# Mutating a minibinder against the BEACH-type PH domain of Beige protein homolog 1

The target was the BEACH-type PH domain of *Saccharomyces cerevisiae* Beige protein homolog 1.

Target sequence: KDNDSIATIWNCSLIIGLEIKEGILIHGSNYLYFVSDYYFSLEDKKILKLSEVSQESRDMTVSLINGPDVKRVSTFLKHEVFVWKLLDITFVTKRPFLLRDVAIELLFKERVSAFFSFYNKRVRDDVLRVLN

Starting binder: DDEDKVAQVFFNEAKIKSLYAKGDKEEAIKEARELIKFLKENPDVEPELFEDIIEELEEFIEEVEEELN

Predicted structure:
Amino acid sequence: KDNDSIATIWNCSLIIGLEIKEGILIHGSNYLYFVSDYYFSLEDKKILKLSEVSQESRDMTVSLINGPDVKRVSTFLKHEVFVWKLLDITFVTKRPFLLRDVAIELLFKERVSAFFSFYNKRVRDDVLRVLN
Amino acid sequence: DDEDKVAQVFFNEAKIKSLYAKGDKEEAIKEARELIKFLKENPDVEPELFEDIIEELEEFIEEVEEELN
Repeated sequence: KDNDSIATIWNCSLIIGLEIKEGILIHGSNYLYFVSDYYFSLEDKKILKLSEVSQESRDMTVSLINGPDVKRVSTFLKHEVFVWKLLDITFVTKRPFLLRDVAIELLFKERVSAFFSFYNKRVRDDVLRVLN
Repeated sequence: DDEDKVAQVFFNEAKIKSLYAKGDKEEAIKEARELIKFLKENPDVEPELFEDIIEELEEFIEEVEEELN
């Protein structure tokens, strides 16, 4: 239960209220993780710091909205980690984000939800297929 | 394997954050030190990522120890 194994990693953004957090979505065997401020390079199969990745490689739509990087000061870590149990997912649906058909909404038990936007529709559909 | 170890790292980071938020500062430090040991014992898994996390955990420990003193 506390041991998990990563199956798949995708670049995405987690949308919380008015904030758009760029990072990676990680599908484990028992858990779903979102880790902000990292990027997954498919070419190198490596996790990189988002700040070290050229803006041209990142999500262009999100980059235009976030503008200059405004760093969040944290006394804990420079990045955020969110963890959900896969078994708590009750519903997954396609959503548009900024008029692009590239997002999903996950509903979990106890009225918890998460909204993710992906770089393109192909990646979003792959994520939806894996989560179903 | 290497993917299992990366998952363990992120899971333990979330645990440390939760402990600190609950006020269990001494337990959060204990878990941070254990994670640093794990990261150092696995230098070839994701070397750049692991070094980055080690540095952040060391800063976290220093800051929380100052809060306790």

Every structure and binding outcome here was computed, not measured.

## Design 1

Alanine 14 to glycine was expected to weaken the complex relative to the starting binder, our reference until something bettered it. In binder helix 1, Ala14 had rested against Val81 on a target strand, whereas glycine hardly reached it. Losing the methyl group probably cost both packing and helix stability, and the mutation was dropped.

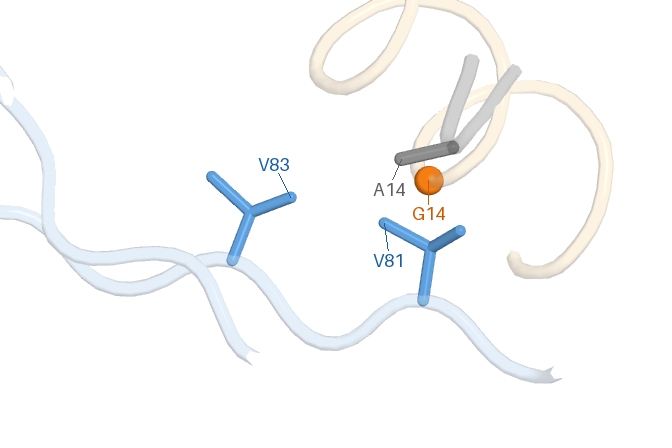
Alanine 14 to glycine near target Val81 and Val83, with the old side chain gray, the new orange and target residues blue. Only one of the repeated predictions is pictured each time, with dashes for its possible hydrogen bonds; some don't hold up in repeat predictions, and the text doesn't count them.

## Design 2

Glutamate 3 to methionine, phenylalanine 11 to tyrosine and glutamate 48 to lysine together left predicted affinity about level. Met3 settled against target Ile6, and Lys48 formed a salt bridge with target Glu52. Tyr11 stayed against the target's Tyr31 and Tyr33 but lost Val83. Gains and losses may have cancelled, and none of the mutations was kept.

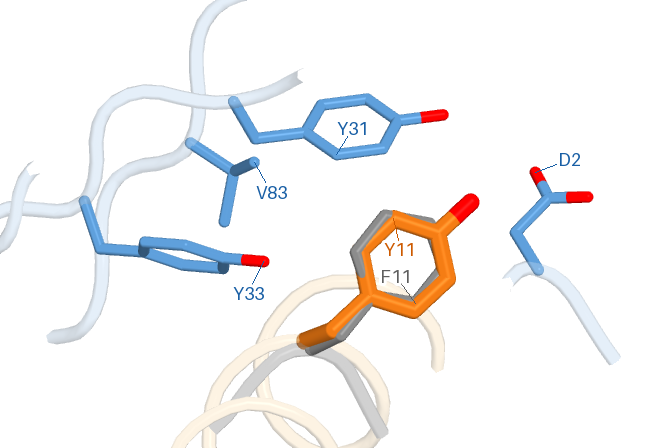
Phenylalanine 11 to tyrosine, with target Tyr31, Tyr33 and Val83.

## Design 3

With alanine 7 to glycine, the modelled grip was far looser than the reference's. Ala7 had fitted against target Asp4 and Ile6, which glycine only grazed. Further along helix 1, Phe11 lost target Val83 and Ala14 lost target Val81, suggesting that this small methyl group helped seat the whole helix. Alanine stayed.

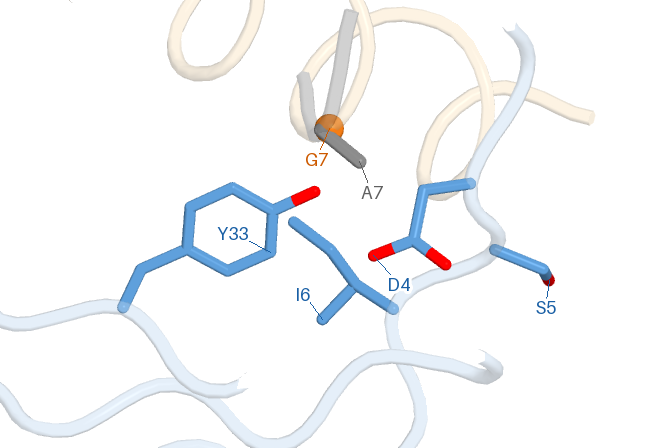
Alanine 7 to glycine, with target Asp4, Ile6 and Tyr33.

## Design 4

The design combining alanine 14 to histidine, leucine 39 to methionine and glutamate 56 to glutamine was a stronger predicted binder than the reference. His14 spanned target Val81 and Val83, where alanine had reached only Val81. Gln56, in helix 3, preserved the contacts with target Lys78 and His79 and added a hydrogen bond to the Lys78 backbone, plausibly because an amide can donate as well as accept. Position 39, in helix 2, had no lasting target contact before or after. No mutation could be credited alone, and all three entered the new reference.

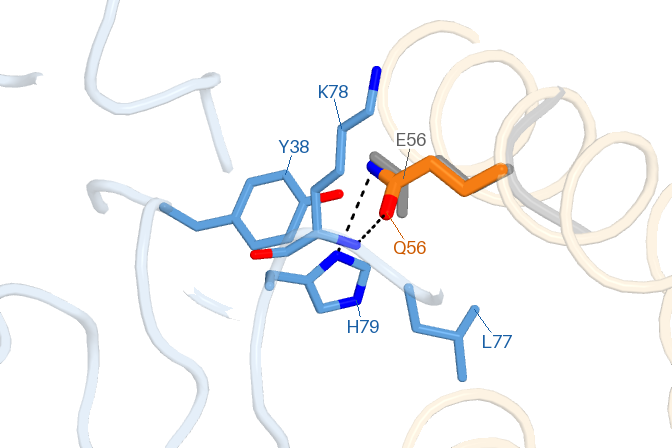
Glutamate 56 to glutamine, with target Lys78 and His79.

## Design 5

Carrying phenylalanine 11 to arginine, the binder formed a predicted interaction that roughly matched the reference's. Arginine still lay against target Tyr31 and Tyr33, and it hydrogen-bonded to Tyr33 and the target's Asp2 backbone, but it gave up target Val83. That looked like an even trade of hydrophobic for polar contact, and the reference kept Phe11.

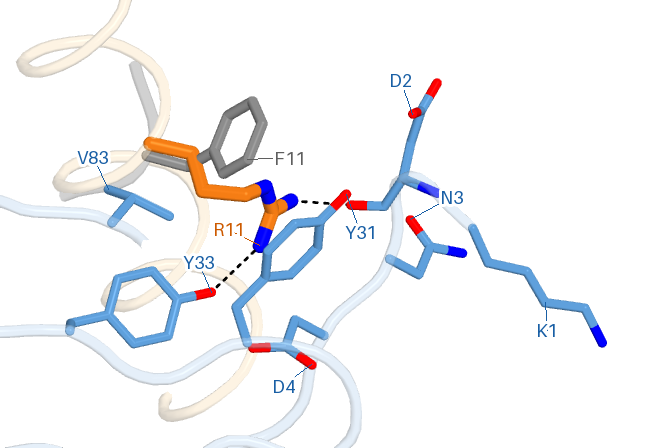
Phenylalanine 11 to arginine, with target Asp2, Tyr31, Tyr33 and Val83.

## Design 6

Aspartate 52 to lysine was expected to weaken the complex greatly. From helix 3, Asp52 had made a hydrogen bond to target Tyr38 and a salt bridge with target Lys49. Lysine lost both and paired with target Glu52 instead, apparently a poor substitute. This site seemed to want a carboxylate, so Asp52 remained.

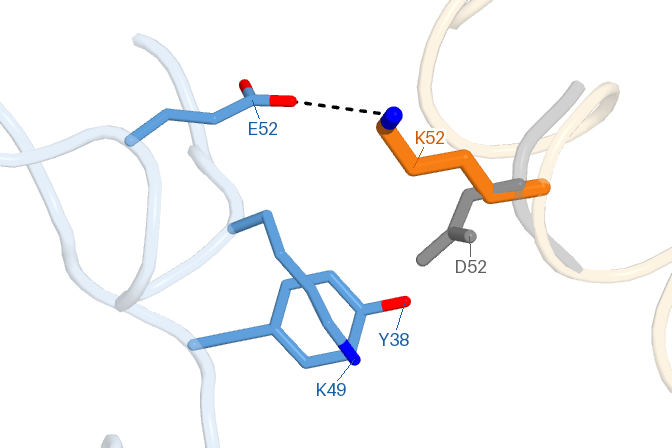
Aspartate 52 to lysine, with target Tyr38, Lys49 and Glu52.

## Design 7

Glutamate 3 to tyrosine left computed affinity essentially flat. Glutamate, near the start of helix 1, had only brushed target Ile6. Tyrosine reached the target's Ile6, Ile9 and Ile47 and hydrogen-bonded to its Lys45 backbone. However, binder Val6, Ala7 and Phe10 each lost some packing, perhaps offsetting the gain. The reference stood.

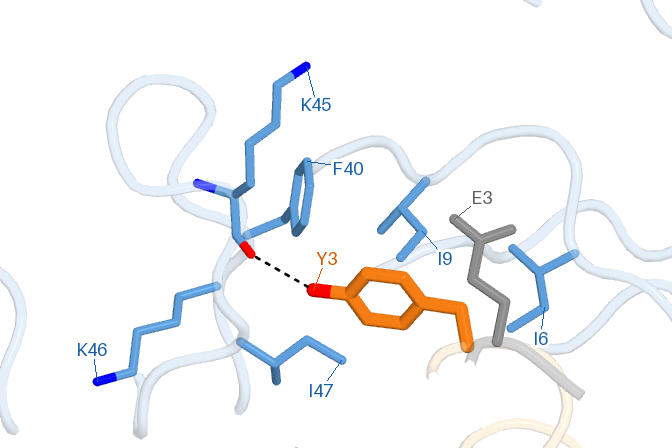
Glutamate 3 to tyrosine, with target Ile6, Ile9, Lys45 and Ile47.

## Design 8

With phenylalanine 60 to isoleucine, the predicted grip was slightly looser than before. Phe60, in helix 3, had lain against Phe76 in a target loop, and isoleucine touched both that ring and neighbouring Leu77. Meanwhile, Gln56 lost its hydrogen bond to target His79, and Phe11 lost target Val83. The aromatic side chain may have positioned the binder better, and it was retained.

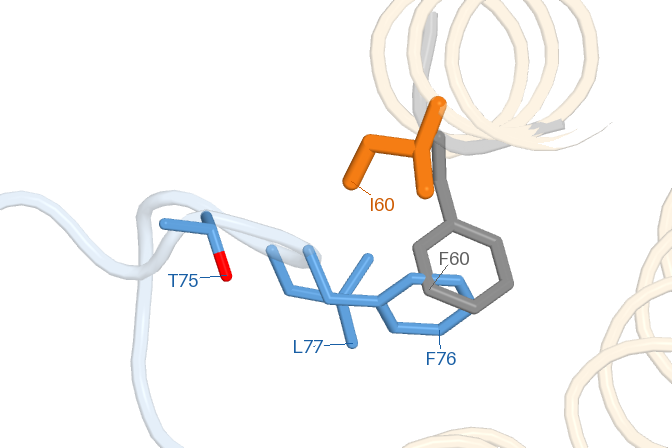
Phenylalanine 60 to isoleucine, with target Phe76 and Leu77.

## Design 9

The glutamate 63 to leucine design, set against the reference, was predicted to bind about equally well. Glu63 already touched target Phe76, and leucine extended that helix 3 contact to target Thr75. In helix 1, however, Val6 and Ala7 lost their packing against the target's N-terminal loop. The added hydrophobicity brought no apparent net benefit and was not carried forward.

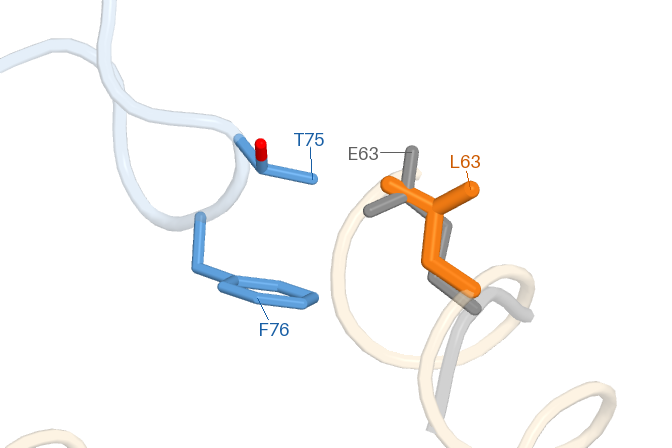
Glutamate 63 to leucine, with target Thr75 and Phe76.

## Design 10

Carrying leucine 57 to tryptophan, the binder formed a slightly stronger modelled interaction than the reference. Leucine had scarcely reached target Leu77 from helix 3, while the larger indole rested against it without altering other contacts. Filling that gap probably explained the modest gain, and this design became the reference.

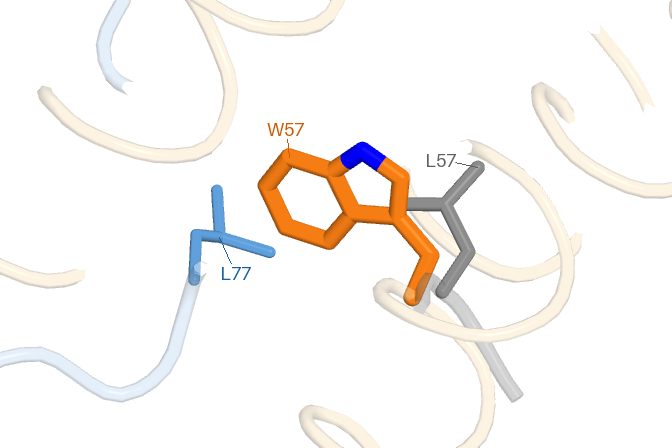
Leucine 57 to tryptophan, with target Leu77.

## Design 11

Phenylalanine 11 to arginine, now alongside Trp57, was expected to strengthen the complex slightly. As in design 5, arginine exchanged target Val83 for hydrogen bonds to the target's Tyr33 and Asp2 backbone while staying against both tyrosines. This time Glu3 also engaged target Ile6, and His14 reached target Phe82. Those additions may have tipped the balance, though the contacts did not show how Trp57 might have helped. Arg11 joined the reference.

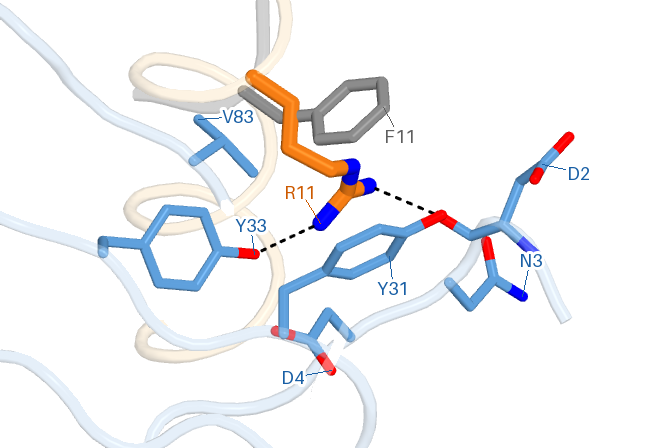
Phenylalanine 11 to arginine, with target Asp2, Tyr31, Tyr33 and Val83.

## Design 12

Glutamate 46 to methionine lowered predicted affinity. From a binder loop, methionine made firmer contact with target Ile47, which glutamate had only skimmed. But binder Asp4 traded its hold on target Ser5 for a hydrogen bond to the target's Ile6 backbone, and binder Val6 lost Ile6. These changes did not clearly explain the decline. The mutation was discarded.

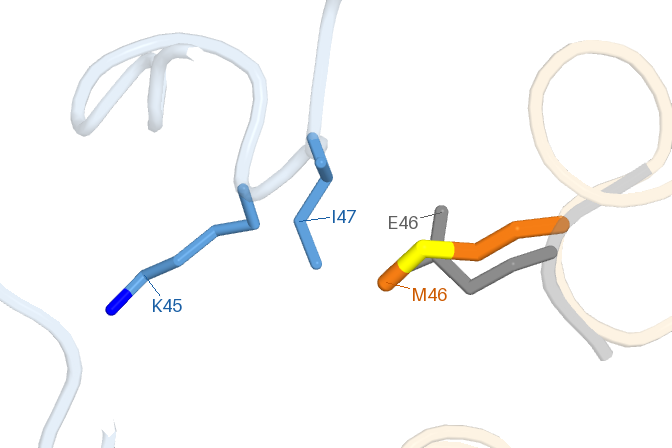
Glutamate 46 to methionine, with target Lys45 and Ile47.

## Design 13

With glutamate 3 to methionine, the computed grip was neither appreciably tighter nor looser. Methionine kept target Ile6 and added target Ile47. Binder Asp4 and Val6 changed contacts just as in design 12, so that rearrangement did not always bring a net penalty. Extra hydrophobic contact at position 3 again bought little, and Glu3 stayed.

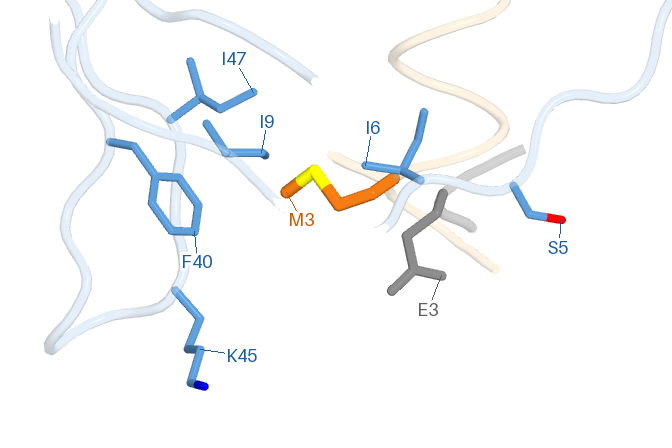
Glutamate 3 to methionine, with target Ile6 and Ile47.

## Design 14

The design combining alanine 7 to glycine, glutamate 46 to glutamine and glutamate 58 to glutamine was a weaker predicted binder than the reference. Gln46 gained hydrogen bonds to the backbone of target Lys45 and Ile47, while position 58 still made no stable contact. Gly7 lost alanine's fit against target Asp4 and Ile6, and His14 lost target Val81. Design 3 made glycine the likeliest cause, although replacing Glu46 could also have contributed. Nothing was kept.

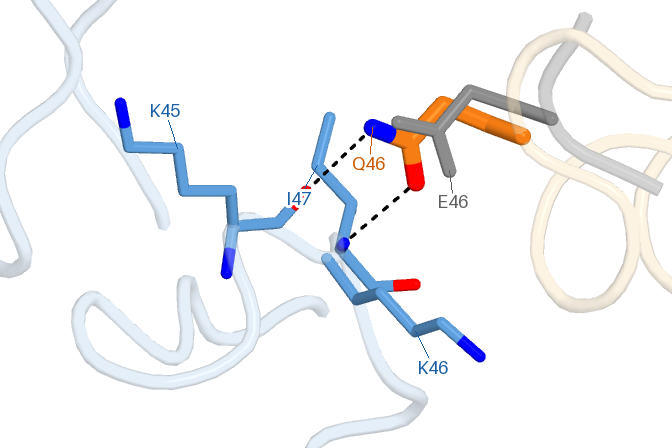
Glutamate 46 to glutamine, with target Lys45, Lys46 and Ile47.

## Design 15

Carrying glutamate 3 to lysine, alanine 7 to glycine and glutamine 56 to glutamate, the binder formed a far weaker predicted interaction than the reference. Lys3 and Gly7 retained only glancing contact with target Ile6. Glu56 kept glutamine's hydrogen bonds to the target's His79 and Lys78 backbone, so these evidently did not require the amide. Glycine was again the main suspect, though its share could not be separated. The reference was unchanged.

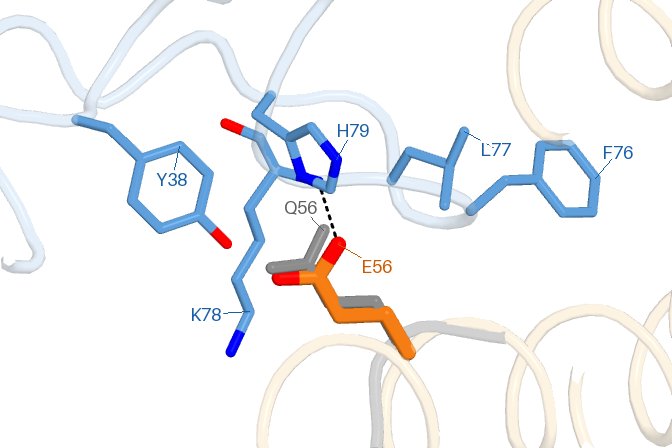
Glutamine 56 to glutamate, with target Lys78 and His79.

## What the predictions favored

The best binder was design 11: DDEDKVAQVFRNEHKIKSLYAKGDKEEAIKEARELIKFMKENPDVEPELFEDIIEQWEEFIEEVEEELN

It carried His14, Met39, Gln56, Trp57 and Arg11, and was predicted to bind far better than the starting binder, with a confidently modelled interface.

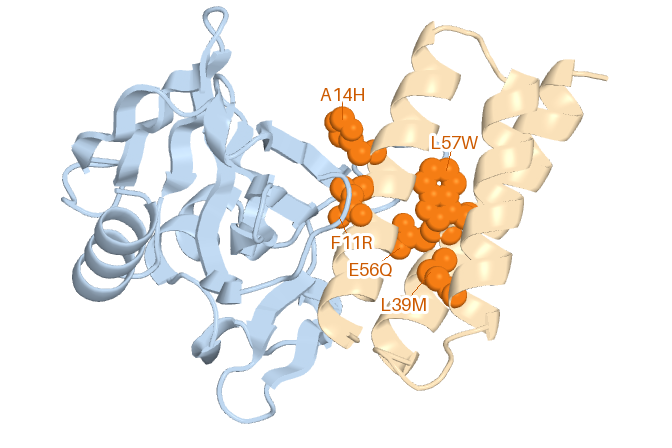
The final complex, with the target pale blue, the binder pale orange and side chains that differ from the start as orange spheres.

On helix 1, the predictions favored alanine over glycine at position 7, against the target's N-terminal loop. Position 11 accepted an aromatic ring or arginine against target Tyr31 and Tyr33, with arginine slightly ahead in the final background. His14 covered target Val81 to Val83, though it was never tested alone. Phe10, on the target's hydrophobic strand surface, and Glu13, bonded to target His79, were never varied.

On helix 3, they favored a carboxylate at 52 for target Tyr38 and Lys49, a hydrogen-bonding side chain at 56 for target Lys78 and His79, and, mildly, aromatics at 57 and 60 for target Leu77 and Phe76.

They argued against glycine at binder positions 7 and 14, lysine at 52 and methionine at 46. Added hydrophobic contact at 3 or 63 gave no clear predicted gain, so a new contact was best judged alongside whatever the rest of the interface lost.